# Designing a nanobody against an Mrr domain protein

The target was a restriction endonuclease type IV Mrr domain-containing protein from unclassified Acidobacteriota.

Target sequence: MLTAAVIGTYGEVHATAWLRANGWRCYRNTQLPGATDIEAAAGTRSLLVQVKTAIWPNFPASLSGEEKRSIVARANRNQKEAWLAQLQINREGALVGSITWTKLN

Starting nanobody, numbered sequentially along the chain: QVQLQESGGGLVQAGGSLRLSCAASAALANAKTMGWYRQAPGKERAAAAAANRGGTINAADSVKGRFTISRDNAKNTVYLQMNSLKPEDTAVYYCAASLIDYGDFDYWGQGTQVTVSS

Predicted complex (target, then binder):
């Protein structure tokens, strides 16, 4: 049985791997856990990314209004893009299908 | 009382169709996700299809194009329309429900047998 924390960690790993494979430098968030799972940059673009992950065949959650407001406010304040990544894993932690990316601001 | 009750199983010839129904008790009216799992003889139970309340579905590759999951939120019921049945579809089919997004399914029916003869 995978815990919520382990499921979230797998999702962050997959989203980070996708970003790096697509030319983004990903930065470890040095703040305590908050509204943003990943920070990334490529050229002039900078991203704040929130990740929601589910065990297939269940579905990744949407953002709550509070979560969305928090990431969007921080992104706007720092002139960055806010993004949601939603994905599914199997019980071994491997990605099932592709990641759905949604721009929030 | 938390309950899931499957119906509609039975014996069918290969190429045939069956429609499974699963009625959920009122305690599961808020289920975020409902789905169908199956367990063939000697195999582990595996997901066949699932649907959230908004109508988004997931289906295993082995049943895509042949099985259609649908959900009636007002009746708190989920259906599995199974077409073009094959002997390999022979299994006990279980209805399952999750009250939360993302995780494992926590509630299970007793199962209904589907047997597909060649």
């Amino acid at each position: 049985m995978l815990t919520a924390a382990v499921i979230g960690t797998y999702g962050e790993v997959h989203a980070t791997a996708w970003l790096r494979a697509n030319g983004w430098r990903c930065y470890r968030n040095t703040q305590l856990p908050g509204a943003t799972d990943i920070e990334a940059a490529a050229g002039t673009r900078s991203l704040l990314v929130q990740v929601k992950t589910a065990i297939w065949p269940n579905f990744p959650a949407s953002l709550s209004g509070e979560e969305k407001r928090s990431i969007v406010a921080r992104a706007n304040r720092n002139q960055k893009e806010a993004w949601l990544a939603q994905l599914q894993i199997n019980r071994e932690g491997a990605l099932v299908g592709s990641i759905t990316w949604t721009k929030l601001n | 009382q938390v309950q899931l009750q499957e119906s509609g199983g039975g014996l069918v010839q290969a190429g045939g169709s069956l429609r499974l129904s699963c009625a959920a008790s009122a305690a599961l009216a808020n289920a975020k996700t409902m789905g169908w799992y199956r367990q063939a003889p000697g195999k582990e139970r595996a997901a066949a299809a699932a649907a959230n309340r908004g109508g988004t579905i997931n289906a295993a590759d082995s049943v895509k194009g042949r099985f259609t999951i649908s959900r009636d939120n007002a009746k708190n019921t989920v259906y599995l329309q199974m077409n073009s049945l094959k002997p390999e579809d022979t299994a006990v089919y279980y209805c399952a429900a999750s009250l939360i997004d993302y995780g494992d399914f926590d509630y299970w029916g007793q199962g209904t047998q589907v047997t597909v003869s060649s």

Every structure here, and every gain, loss or tie, was computed rather than measured.

## 1. Y102R

Our first mutant, Y102R in CDR3, came out behind the starting design, our reference, in the prediction. The tyrosine had packed against target A4, I7 and A54. Arginine kept the backbone hydrogen bonds to target I55 and F59, but of those three packing partners it held only A54. A flexible, charged side chain probably covered this nonpolar patch less well.

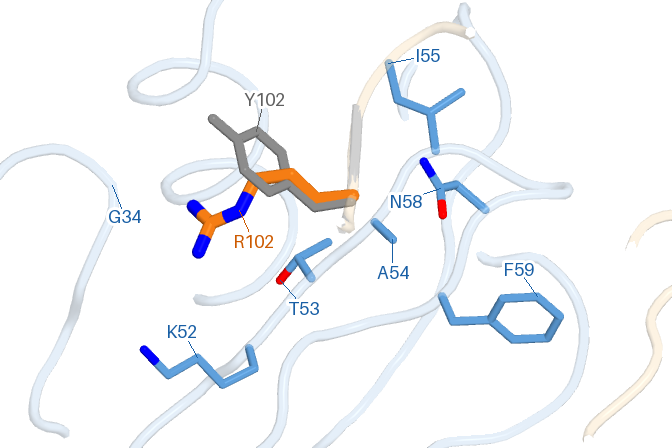
Y102R near target A54, I55 and F59, with the old side chain gray, the new one orange and the target blue. The close-ups each come from a single predicted structure, whose polar contacts are dashed; the text counts only contacts that most of the models share.

## 2. N58Q and G103D

Combining N58Q in CDR2 with G103D in CDR3 made binding far less likely, by the model, and left no reliable pose. Binder N58 had rested against target W56, P57 and F59 and hydrogen-bonded to the P57 backbone. Binder G103 had bonded through its backbone to the target's own N58. A longer amide might miss its partner, and aspartate might not fit where glycine did, but we could not separate the two.

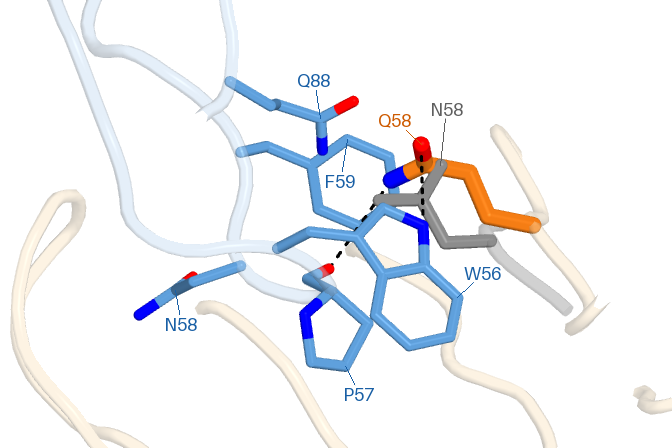
N58Q beside target W56, P57 and F59.

## 3. N58F, A59V and S98N

N58F and A59V in CDR2, with S98N in CDR3, were predicted to be very harmful. Binder A59 and S98 had only grazed target W56 and N58, respectively. Phenylalanine could not supply the asparagine's side-chain hydrogen bond, a plausible cost, though without a dependable pose the cause stayed open.

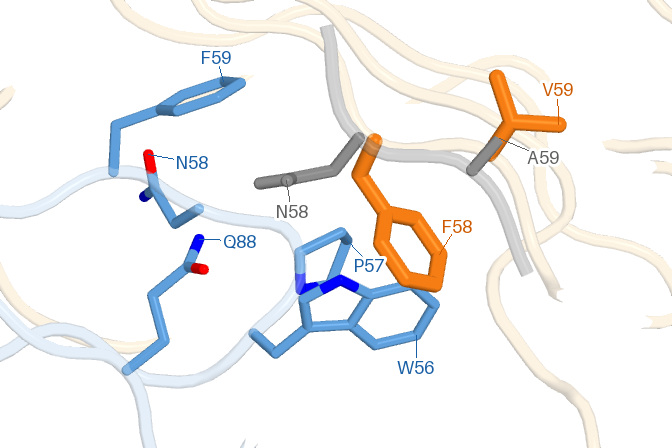
N58F and A59V, laid onto the reference pose, near target W56, P57 and F59.

## 4. T56W and D101M

With T56W in CDR2 and D101M in CDR3, the mutant fell behind in the prediction. Tryptophan lay against target F59, as threonine had. Methionine kept the contact with target A61, packed on F59 and added backbone hydrogen bonds to target N58 and F59. Meanwhile, binder Y102 lost its backbone bond to F59. The new contacts may have reflected a shifted loop more than a better fit.

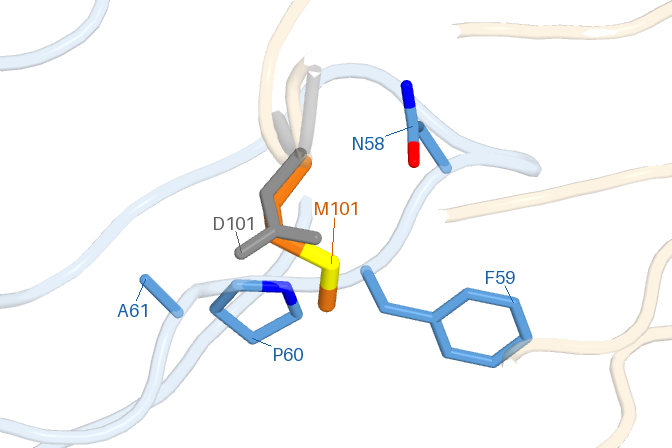
D101M beside target N58, F59 and A61.

## 5. N58Y, Y102D and G103D

The model rated N58Y, Y102D and G103D together as much less likely to bind, and could not place the nanobody with confidence. These substitutions replaced the asparagine that bonded to target P57, put a charge where tyrosine had covered a nonpolar patch, and gave a side chain to the glycine bonded to target N58. Any of them could have mattered.

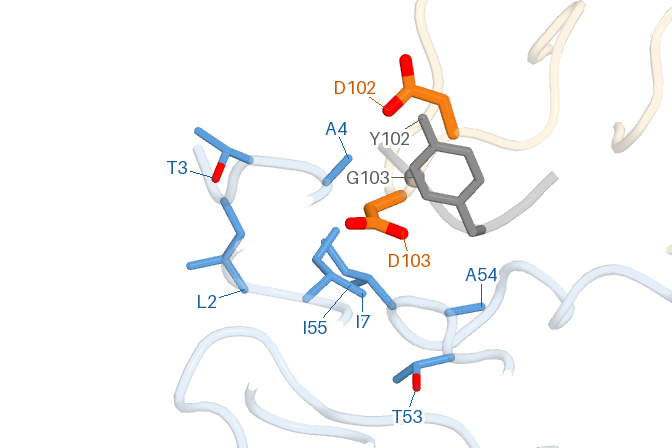
Y102D and G103D, laid onto the reference pose, near target A4, I7 and I55.

## 6. F105Y

F105Y alone, in CDR3, came out far behind in the prediction. The phenylalanine had packed against target P57, and with one added hydroxyl, no trustworthy pose remained. Perhaps this spot had neither room nor a hydrogen-bond partner for a polar group.

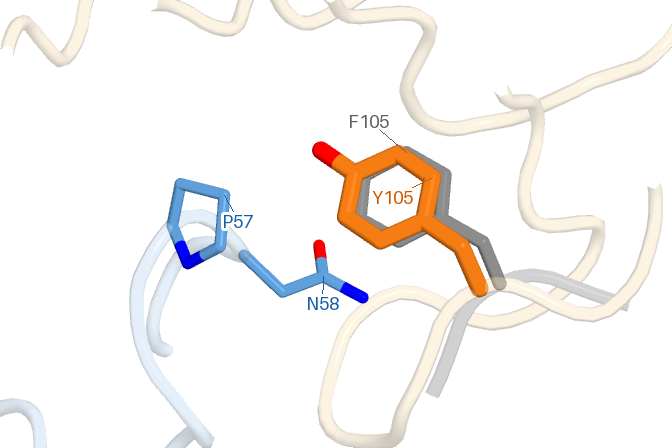
F105Y beside target P57 and N58.

## 7. T56R, S98A and D104E

T56R, S98A and D104E were together predicted to be helpful, and this mutant became the reference. Arginine still leaned on target F59, and alanine still only brushed target N58. The visible change was in CDR3, where glutamate kept the salt bridge to target R91 and also packed against target I55. Its extra methylene may have supplied useful reach, although no mutant tested it alone.

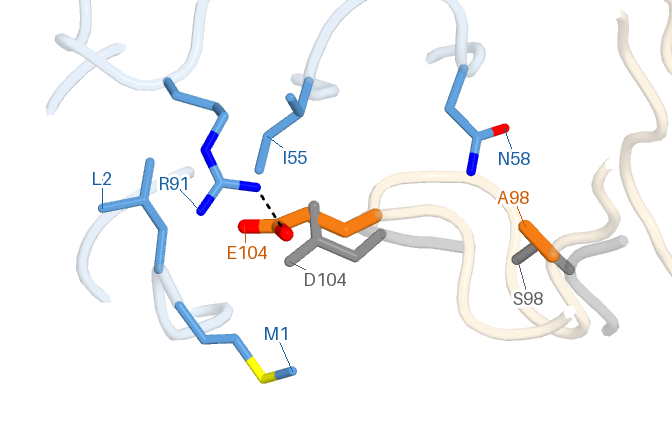
D104E and S98A near target I55, N58 and R91.

## 8. T33A and I100T

Adding T33A in CDR1 and I100T in CDR3 made binding more likely, by the model, so we carried both forward. Alanine gave up the threonine's hydrogen bond and packing with target N58 but stayed against F59. Binder position 100 kept its backbone bond to target N58. Elsewhere, binder A50 gained packing on target F59 and E104 on R91, while Y102 lost target A54. Smaller side chains may have let the surfaces settle differently, and the pair came out ahead despite the lost hydrogen bond.

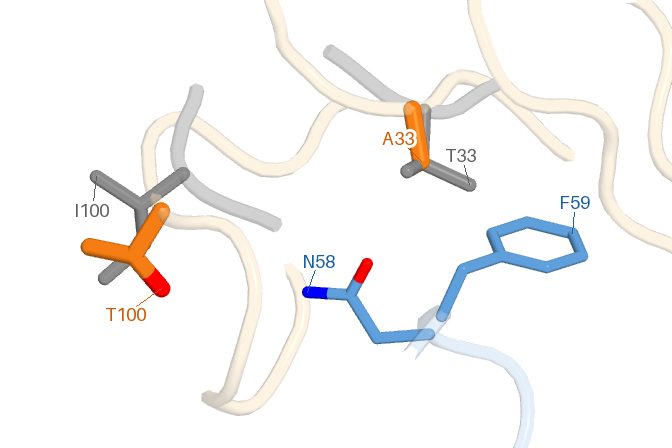
T33A and I100T near target N58 and F59.

## 9. Y102I

Y102I was predicted to be harmful relative to the new reference. Isoleucine kept the packing on target A4 and I7 and the backbone bond to I55, and added T53 and A54. Binder D101 traded its contact with target A61 for a backbone bond to target N58. The contacts did not readily explain the loss, but with arginine also behind, the site seemed to prefer tyrosine's flat ring.

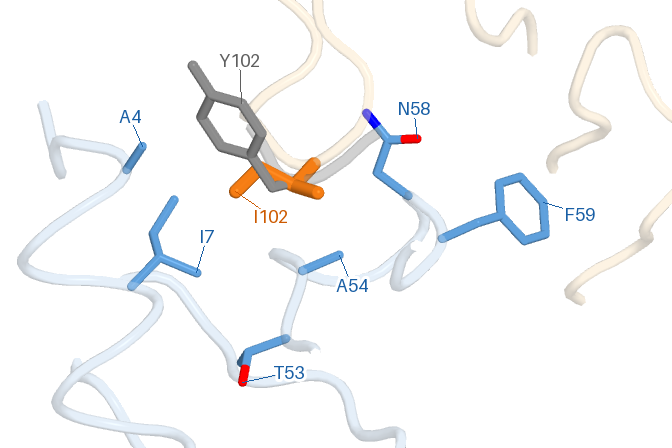
Y102I among target A4, I7, T53 and A54.

## 10. D101S

D101S was predicted to be harmless, with no real gain, and the reference stood. Serine touched target A61 just as aspartate had, suggesting that the negative charge was dispensable.

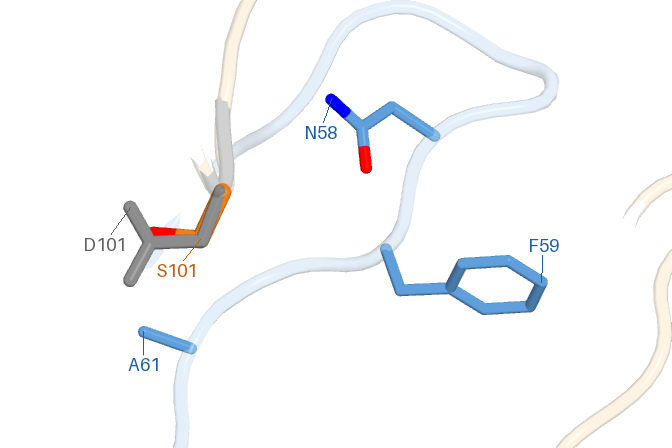
D101S near target F59 and A61.

## 11. T100G and D101P

The pair T100G and D101P left the nanobody less likely to bind, by the model. Glycine preserved the backbone bond to target N58, and binder Y102 regained target A54. Proline, however, only skimmed A61 and nearby target residues. Glycine loosens a backbone and proline restricts it, so either could have disturbed CDR3.

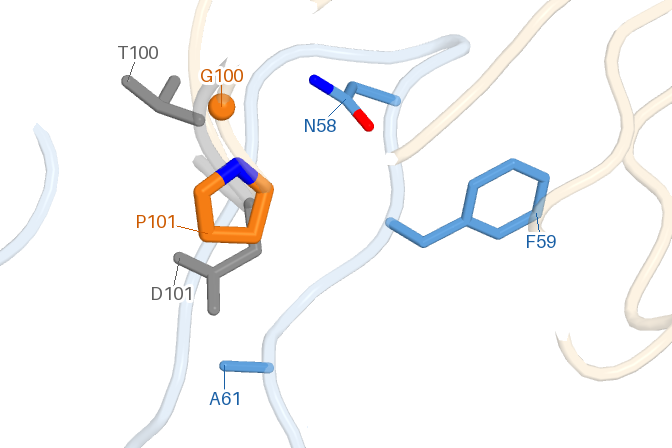
T100G and D101P near target N58, F59 and A61.

## 12. A50Y, I57F and D101N

A50Y and I57F in CDR2, together with D101N, finished far behind in the prediction, with no credible pose. Binder A50 had sat against target P57 and F59, I57 had grazed F59, and D101 had touched A61. Two new rings may have crowded the target loop, particularly where a small alanine had already made contact.

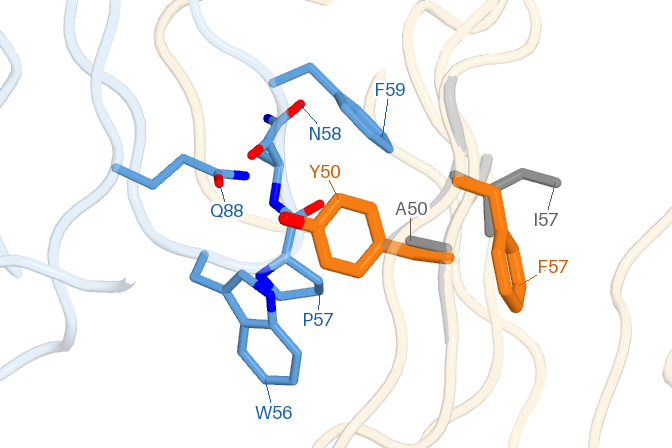
A50Y and I57F, laid onto the reference pose, near target W56, P57 and F59.

## 13. Y102I and F105Y

Pairing Y102I with F105Y was predicted to be severely harmful, and the model found no convincing pose. In the reference, Y102 packed on target A4 and I7, and F105 on target P57 and N58. Y102I alone had retained a pose, whereas F105Y had lost it in the starting design, so the hydroxyl was the likelier cause.

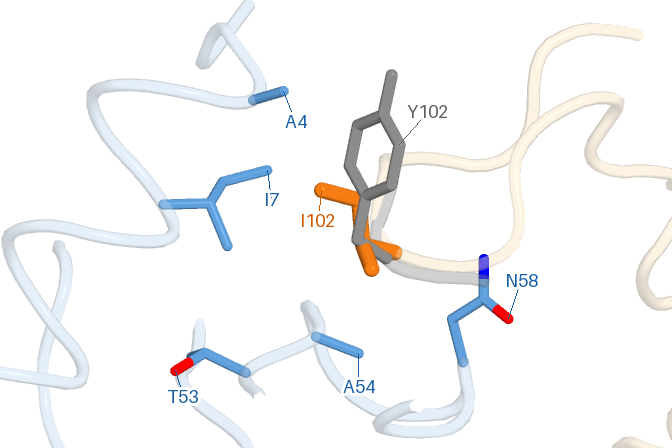
Y102I near target A4, I7 and A54.

## 14. L99S

L99S in CDR3 came out ahead in the prediction and joined the reference. Neither leucine nor serine made a lasting contact with the target, so the interface offered no direct explanation. The smaller, polar residue may have suited the loop's shape or its exposure to water.

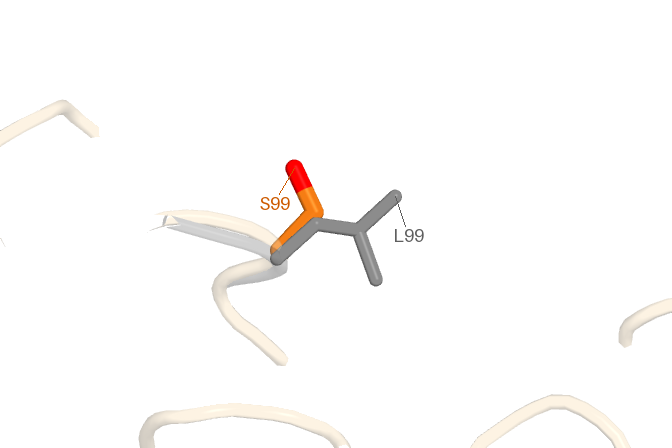
L99S, with no target residue close enough to be drawn.

## 15. D101N

With D101N alone, the prediction was about level, and we kept aspartate. Its packing on target A61 gave way to faint contacts with that residue and others nearby. Like serine, a compact, neutral, polar residue appeared acceptable. This also pointed toward the CDR2 substitutions as the trouble in mutant 12.

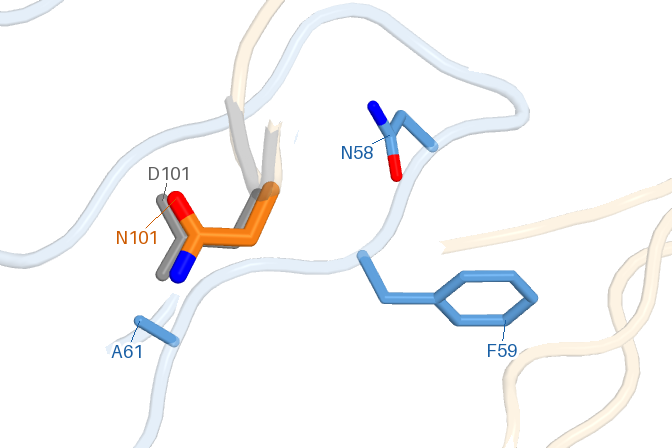
D101N near target N58, F59 and A61.

## 16. D101F

D101F was less likely to bind, by the model. Phenylalanine lost the packing on target A61 and only glanced off target A54, N58 and F59. The large ring apparently found no pocket to fill.

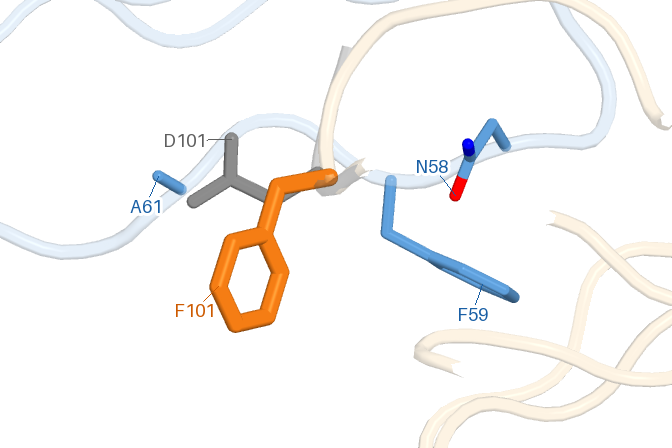
D101F near target N58, F59 and A61.

## What this target wanted

The best design was mutant 14, carrying T33A, T56R, S98A, L99S, I100T and D104E. It came out far ahead of the start in the prediction, with a confidently modelled interface.

Final sequence: QVQLQESGGGLVQAGGSLRLSCAASAALANAKAMGWYRQAPGKERAAAAAANRGGRINAADSVKGRFTISRDNAKNTVYLQMNSLKPEDTAVYYCAAASTDYGEFDYWGQGTQVTVSS

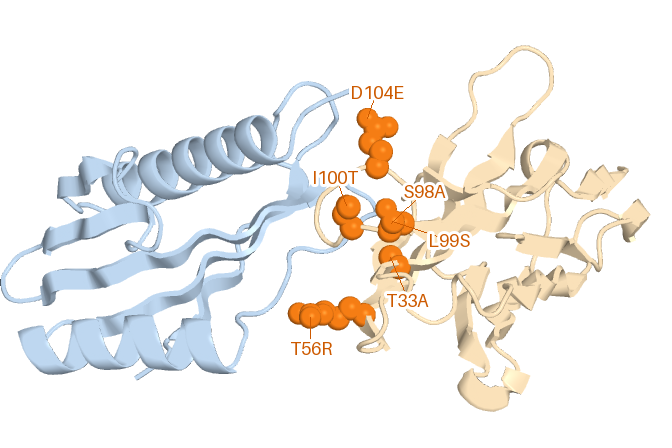
The whole final complex, with the target pale blue, the binder pale orange and the side chains that differ from the start as orange spheres.

The predictions favored a close fit around the target's loop from W56 to F59. Binder Y37, A47, A50 and F105 packed on target P57, while binder A33, A50, N52 and R56 met target F59. Binder N58 touched both and hydrogen-bonded to the P57 backbone. In CDR3, the backbones of T100 and G103 bonded to target N58, and that of Y102 to target I55.

On the binder, the predictions favored phenylalanine at 105, tyrosine at 102 against target A4, and an acid at 104 facing target R91, with glutamate also reaching I55. Serine was preferred to leucine at 99, and compact polar residues were interchangeable at 101. Small residues at 33, 98 and 100 and arginine at 56 were supported only in combination.

The predictions argued against tyrosine at 105, arginine or isoleucine at 102, and phenylalanine at 101. They also discouraged replacing binder N58 or G103, or adding bulk at A50, although those substitutions were only ever tested alongside others.